# Tuning a nanobody against a Fibrobacter integrase-like protein

The target was an integrase-like protein from Fibrobacter, possibly a single domain of it: MDVGPSAPPMMPMDAASPSENPPNATHRKYPYLLRGVKVTHVNQEWSTDITYIRLKHGFVYLTAIIDWYSRRILAWRLSNSLSSDFCVDVLLEAVGKYGWPEVFNTDQGSQYTSEKFTKCFEDEGCTAKLSMDGKGRSLDNVYIERFWRTLKYEDIYLKGYMDMKECFKGIKSFIDRYNDRRRHSSLENHTPSEVYFNHVVLKVAA

The starting binder was a nanobody (VHH): DVQLQASGGGSVQAGGSLRLSCVASQNISDFYQMGWYRQVPGSQRERVALILIYGISYAGSVEGRFTISRDNAKNSIYLQMNNLKPEDSAVYYCRALTRNFYWGQGTQVTVSS

Modelled complex:
Amino acid sequence: MDVGPSAPPMMPMDAASPSENPPNATHRKYPYLLRGVKVTHVNQEWSTDITYIRLKHGFVYLTAIIDWYSRRILAWRLSNSLSSDFCVDVLLEAVGKYGWPEVFNTDQGSQYTSEKFTKCFEDEGCTAKLSMDGKGRSLDNVYIERFWRTLKYEDIYLKGYMDMKECFKGIKSFIDRYNDRRRHSSLENHTPSEVYFNHVVLKVAA
Amino acid sequence: DVQLQASGGGSVQAGGSLRLSCVASQNISDFYQMGWYRQVPGSQRERVALILIYGISYAGSVEGRFTISRDNAKNSIYLQMNNLKPEDSAVYYCRALTRNFYWGQGTQVTVSS
Repeated sequence: MDVGPSAPPMMPMDAASPSENPPNATHRKYPYLLRGVKVTHVNQEWSTDITYIRLKHGFVYLTAIIDWYSRRILAWRLSNSLSSDFCVDVLLEAVGKYGWPEVFNTDQGSQYTSEKFTKCFEDEGCTAKLSMDGKGRSLDNVYIERFWRTLKYEDIYLKGYMDMKECFKGIKSFIDRYNDRRRHSSLENHTPSEVYFNHVVLKVAA
Repeated sequence: DVQLQASGGGSVQAGGSLRLSCVASQNISDFYQMGWYRQVPGSQRERVALILIYGISYAGSVEGRFTISRDNAKNSIYLQMNNLKPEDSAVYYCRALTRNFYWGQGTQVTVSS
């Protein structure tokens, strides 16, 4: 089985790169809340990100929400368009399933600074604080970036999905196995779901 | 658009019971979350009880005394409040989470010493 080269980003990464285009000051609404914070329990910190996936017949966007302590993927969505609705839908599904985390972390992408997205955190039922990475780089994205790498190298690049429908079925199968069957040495040989649901206390914070 | 109608509030002596009801204008089987919050004047709304997909969540101050339940056929949730205390006095709001957040108009609960 051949491993194909990585697909280029669907987004114009050079136009959206934070290192090349300083953030608009009127779009900087939320501080970064995670400096120096150790992750010690489930639902302490969640993050989200968007990646693209190369298909034989185009590209799709994938977003997911990850709980840092357990590494569990809490919710995910595929879409052929990048919008605030896409990000809101995955957020509200995760919150509906699991409740709010203490902190929800994003980058400063336009989908996350939009009024539709940020208003979710202004609802009187929200107990989470919204945290946004500053200066166009995030040391805290390592959890979801590691997941993206795992998904792409172990599934996406090997399968070469034809279209969005096939990709959806493949990703669903992969994430279900990742959550429920994949044991991690960093989780003391537990699965993400075991750590998340059974309140496993790890000797070393994830 | 979802409308939520809460009822069942009233006045009761400490140690008494009340049952709140909340009826939704749409089928609740597809909702991500429904539950109850309460608010004392001058404070933010605080969680009382929520039905989540993966469980039921209670505030620590009401656990063991309050029970939330759901009846999908009636598009309703209920809050059974037993052994009420004066500190339970508040306006109680029904809340639903779908692809949006929805709040009911609230129902007053007053517990006298």

The site centred on a helical stretch of the target around L92 to Y98, flanked by R77 on a strand, F197 on another helix and a loop carrying D123, E124 and G125. The binder's three CDR loops met the helix, while its framework residues Y37, R45 and W103 lay against the loop. Positions are numbered sequentially along each chain, not by an antibody scheme.

All structures were computed, and the effect of each change was judged from the predicted interface rather than measured. Each candidate was compared with its parent, the best design up to that point.

## CDR3 and CDR2 along the target helix

Carrying L to V at position 97, in CDR3, the binder was predicted to attach much more firmly. The leucine had rested on target L92 and V95, whereas the valine sat against G96. Binder Q33 gained packing on G96 and a hydrogen bond to its backbone, and Y32 reached target K97. In exchange, binder L52 left target G99 and I53 lost its backbone bond to G96. Glycine leaves a helix surface exposed, and the shorter valine may have let the binder settle closer there. This candidate became the parent.

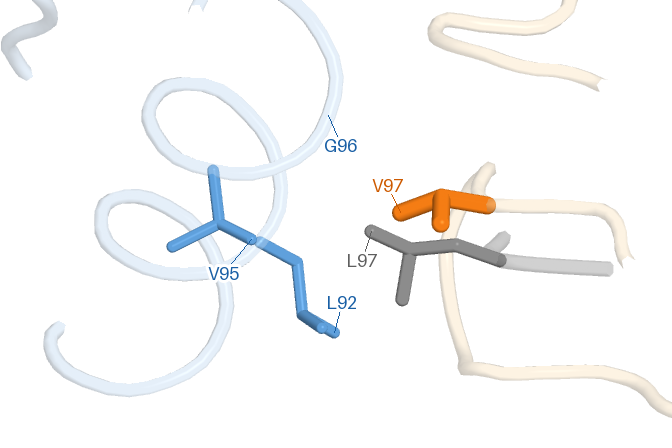
L to V at position 97 near target L92, V95 and G96, with the old side chain gray, the new one orange and target residues blue. Each close-up shows one of several predicted models, with close polar atoms joined by dashes; only those that persist from model to model count as bonds in the text.

What L to A at position 52, in CDR2, did was sharply reduce predicted binding. The leucine had only grazed target G96 and K97, yet with alanine the model could not place the binder reliably. Such light contacts do not explain the loss, though the leucine may have supported the loop's shape.

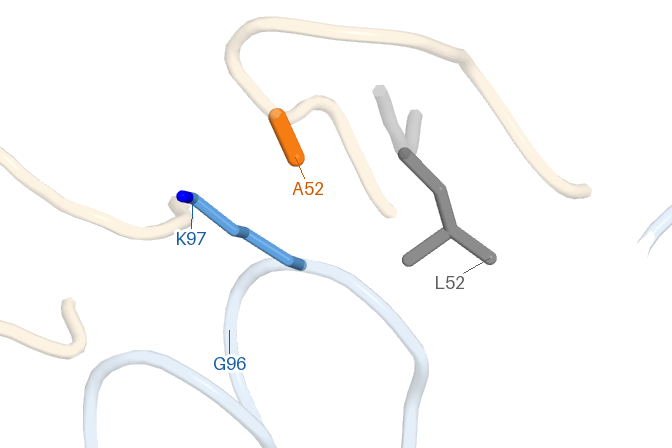
L to A at position 52, with target G96 and K97.

The candidate with F to Y at position 101, in CDR3, appeared in the model to be a far weaker binder. The phenylalanine had nestled among target L92, W100, C120 and D123, and the tyrosine version yielded no dependable complex. There may have been little room for an added hydroxyl in this partly hydrophobic spot.

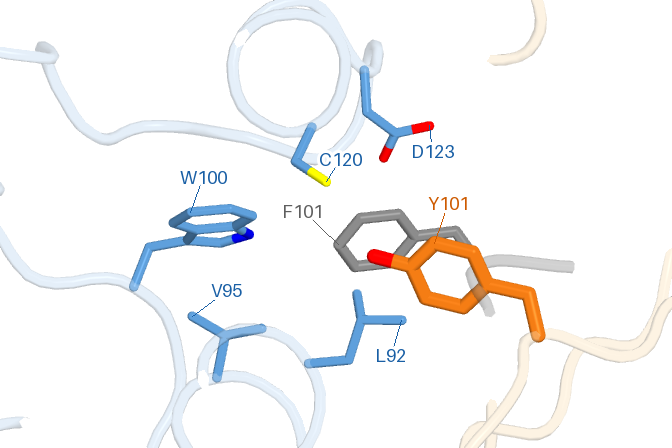
F to Y at position 101, with target L92, W100, C120 and D123.

According to the prediction, V to F at position 97 made the binder much worse at holding the target. The ring kept valine's contact with target G96 and added L92, while binder L52 regained target G99. However, binder Y32 and F101 both came off L92, and F101 also left target W100. A bulky residue here seemed to crowd out its neighbours, so the valine stayed.

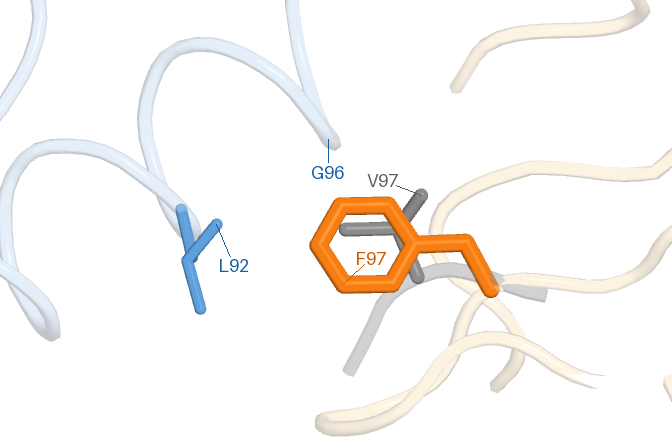
V to F at position 97, with target L92 and G96.

With F to L at position 101, the binder was expected to attach more firmly. The leucine kept target L92 and D123 but gave up W100 and C120. Elsewhere, binder V97 now touched L92, L52 met target Y98, and Y54 formed a hydrogen bond to the Y98 backbone. A smaller hydrophobic side chain probably let the surrounding residues fit better, even though it touched less of the target itself. This became the parent, carrying V97 and L101.

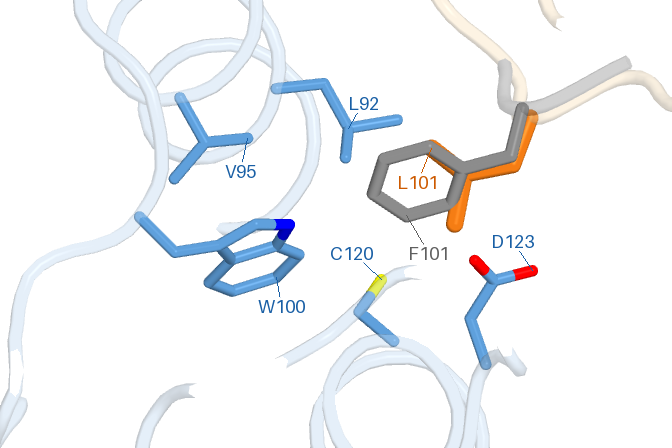
F to L at position 101, with target L92, W100, C120 and D123.

## Across the three CDR loops

Changing Y to F at position 32, in CDR1, reduced computed binding. The ring still lay on target L92, E93 and G96 and also reached K97, but without a hydroxyl it could not hydrogen-bond to R77. In CDR2, binder Y54 picked up target K97, but the backbone bonds from I53 to K97 and from Y54 to Y98 disappeared, as did I53's contact with Y98. The hydroxyl probably helped fix the binder's position.

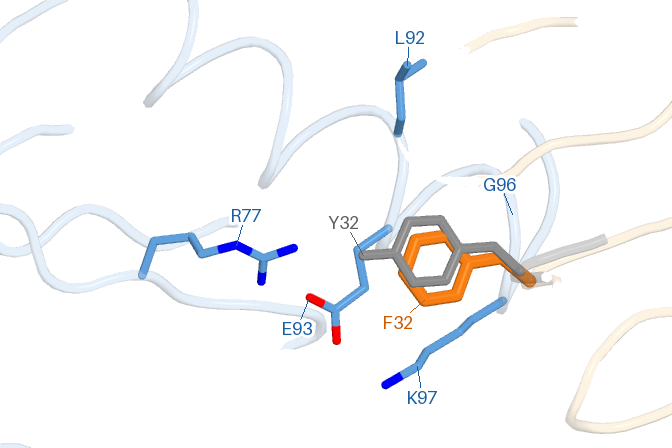
Y to F at position 32, with target R77, L92, E93, G96 and K97.

Modelled with the target, the candidate with L to F at position 52 looked like a much weaker binder. The leucine had lain on target K97 and Y98, while the ring met G96, Y98 and G99, and the binder shifted. It gained framework contacts with target E124 and G125 and a backbone bond from I53 to G96. But binder Y32 lost its bond to R77, and Q33 lost its bonds to the V95 and G96 backbone. The ring apparently fitted only by pulling CDR1 out of place.

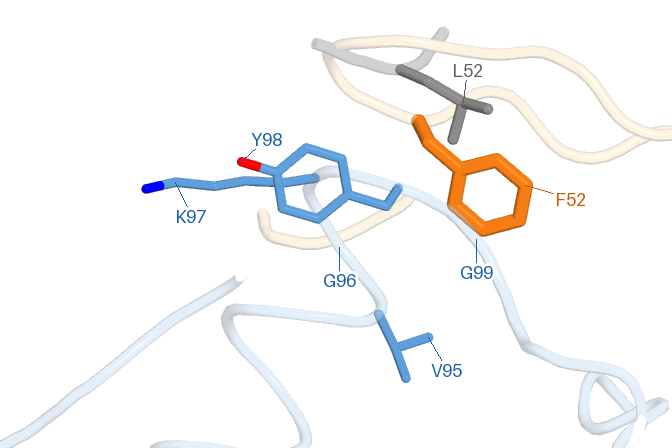
L to F at position 52, with target G96, K97, Y98 and G99.

By the prediction, L to W at position 101 left the binder far less able to hold the target. The tryptophan kept target L92 and D123, reached C120 and added a hydrogen bond to D123. Yet binder Q33 lost its bond to target G96, and I53 lost both its backbone bond to K97 and its contact with Y98, although Y54 gained K97. Together with the phenylalanine and tyrosine results, this suggested that bulk at position 101 cost more elsewhere than it earned locally.

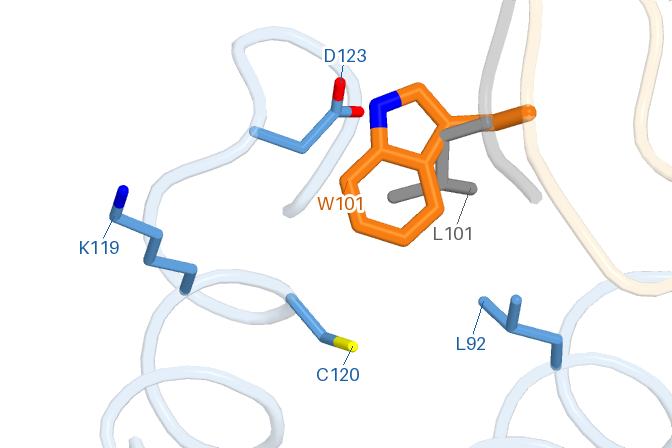
L to W at position 101, with target L92, K119, C120 and D123.

Carrying Y to N at position 54, in CDR2, the binder was predicted to attach more firmly. The tyrosine had touched target Y98, Y196 and F197 and hydrogen-bonded to the Y98 backbone. The asparagine kept only F197, so the contacts do not account for the gain. A small polar residue may simply have suited this edge of the site better than a ring. N54 joined V97 and L101 in the new parent.

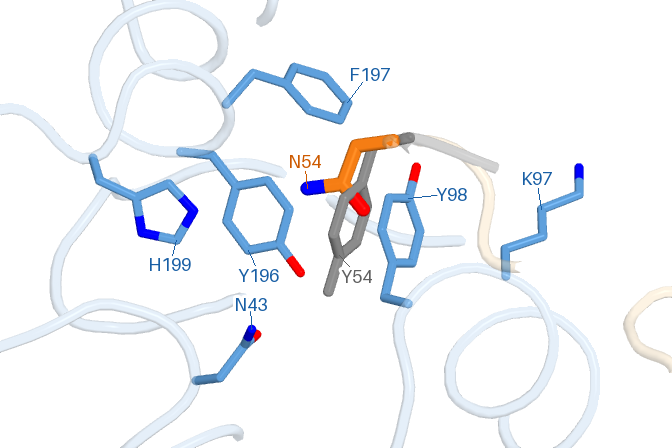
Y to N at position 54, with target Y98, Y196 and F197.

The effect of Y to M at position 32 was a steep drop in predicted binding. The tyrosine had bonded to target R77 and covered L92, E93 and G96. With methionine the binder adopted a different pose, in which this residue merely brushed target W100. A flexible chain with neither ring nor hydroxyl seemed unable to anchor CDR1.

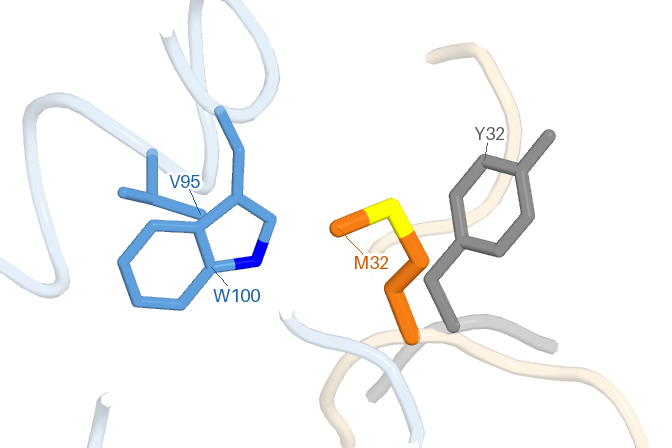
Y to M at position 32, with target V95 and W100 and the old binder laid onto the new pose.

## CDR2 and CDR1 around the end of the helix

The candidate with I to Q at position 53 came out of the modelling as a seemingly weaker binder. Glutamine kept the backbone bond and the packing with target K97, but lost isoleucine's contact with Y98, and binder L52 came off Y98 too. The branched, hydrophobic isoleucine was probably the better partner for that aromatic residue.

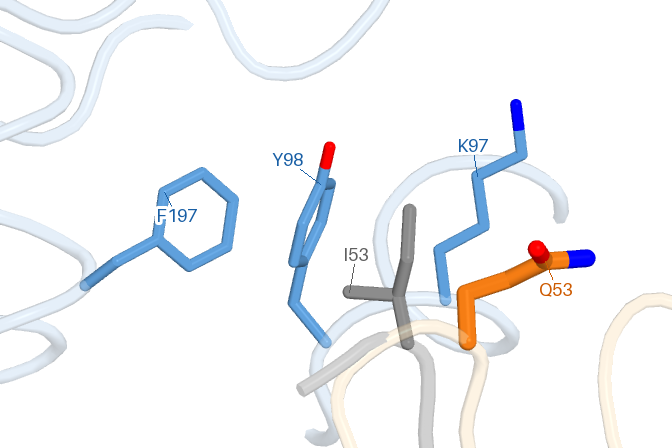
I to Q at position 53, with target K97, Y98 and F197.

According to the prediction, L to K at position 52 made the binder worse at holding the target. The lysine kept target K97 but lost Y98. Binder N54 gained a bond to the K97 backbone, while I53 lost its own bond there and its contact with Y98, and Y37 lost its bond to target G125. A positive charge beside a target lysine may have been unwelcome, and like alanine and phenylalanine, this residue lacked leucine's shape.

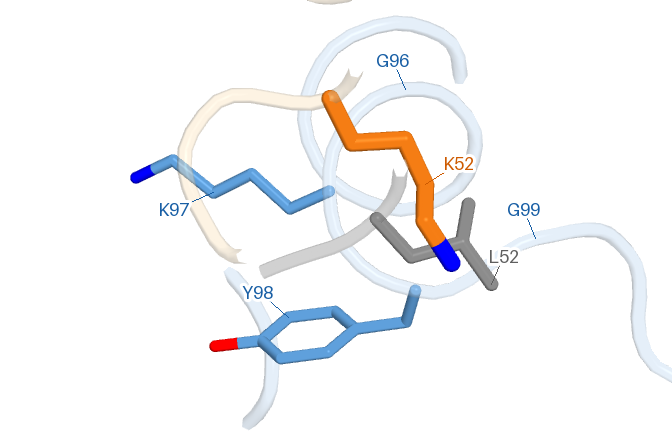
L to K at position 52, with target G96, K97, Y98 and G99.

With Y to H at position 32, the binder was expected to attach far less firmly, and no trustworthy pose emerged. Histidine is aromatic and can form hydrogen bonds, but it was probably too short to reach target R77 while covering L92, E93 and G96 as tyrosine had.

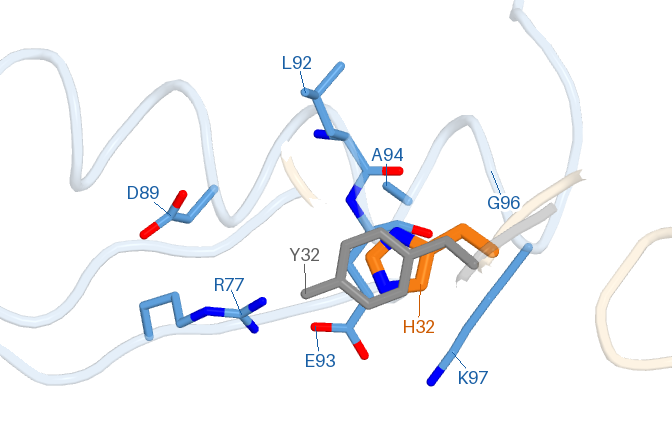
Y to H at position 32, with target R77, L92, E93 and G96 and the variant laid onto the parent's pose.

## The rim of the interface

What N to Y at position 100, in CDR3, did was leave predicted binding about where it was. Both side chains only skimmed target L92, and the sole new contact was between binder I53 and target F197. This position seemed to lie largely outside the interface, and the parent kept its asparagine.

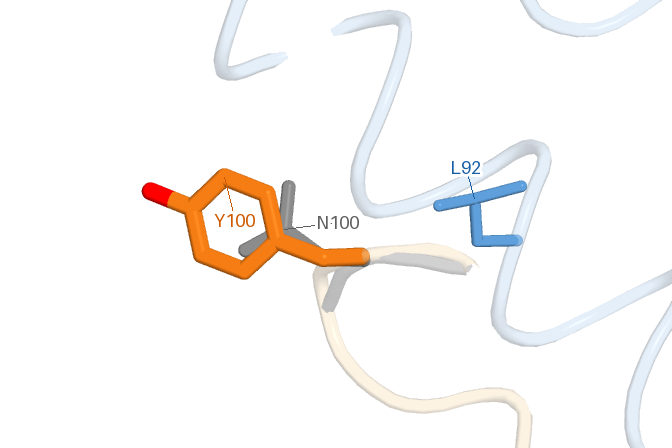
N to Y at position 100, with target L92.

The candidate with N to W at position 54 was, in the model, a far weaker binder. The asparagine had rested on target F197, whereas tryptophan left the binder without a reliable placement. This fitted the earlier comparison with tyrosine and suggested that large rings were poorly accommodated here.

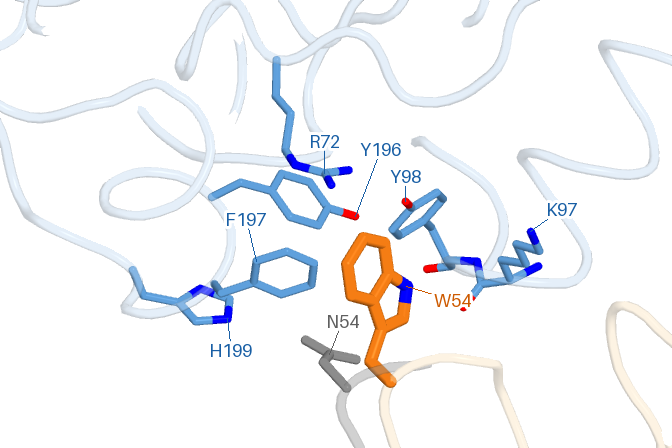
N to W at position 54, with target Y98, Y196 and F197 and the variant laid onto the parent's pose.

## What the target favors

The best design combined L to V at position 97, F to L at position 101 and Y to N at position 54. Its interface was modelled with confidence, and it was predicted to bind far better than the starting nanobody.

Its sequence was: DVQLQASGGGSVQAGGSLRLSCVASQNISDFYQMGWYRQVPGSQRERVALILINGISYAGSVEGRFTISRDNAKNSIYLQMNNLKPEDSAVYYCRAVTRNLYWGQGTQVTVSS

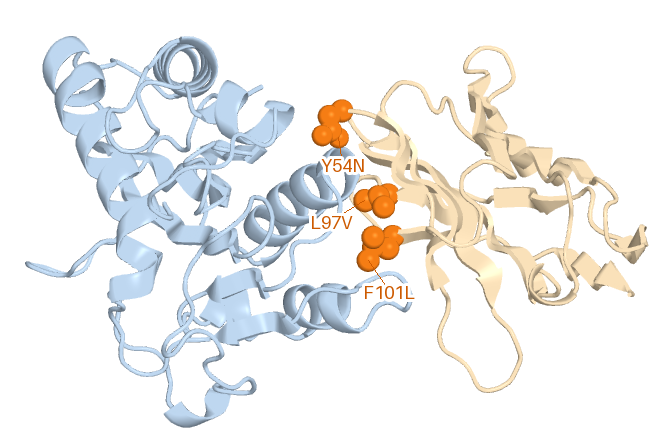
The final complex, with the target pale blue, the binder pale orange and the side chains that differ from the start as orange spheres.

The predictions favored compact hydrophobic residues in CDR3: valine at 97 against target L92 and G96, and leucine at 101 against L92 and D123. In CDR1 they favored tyrosine at 32, with its ring on the helix and its hydroxyl at target R77. In CDR2 they favored leucine at 52 and isoleucine at 53 against target K97 and Y98, with a small polar asparagine at 54 beside F197. Binder position 100 accepted either residue tried.

Other contacts in the final model came from positions that were never varied, so their individual worth is unknown. Binder Q33 bonded to the backbone of target V95 and G96, Y37 to that of G125, and W103 to D123. Binder R45, R95 and R99 formed salt bridges with target E124, D123 and D89 respectively, although R99 also lay near the like-charged R77.

The predictions argued against aromatic bulk at binder positions 52, 54, 97 and 101, alanine or lysine at 52, glutamine at 53, and every replacement tried for Y32. They favored side chains that let all three loops sit on the target together, even when a larger residue made more contacts of its own.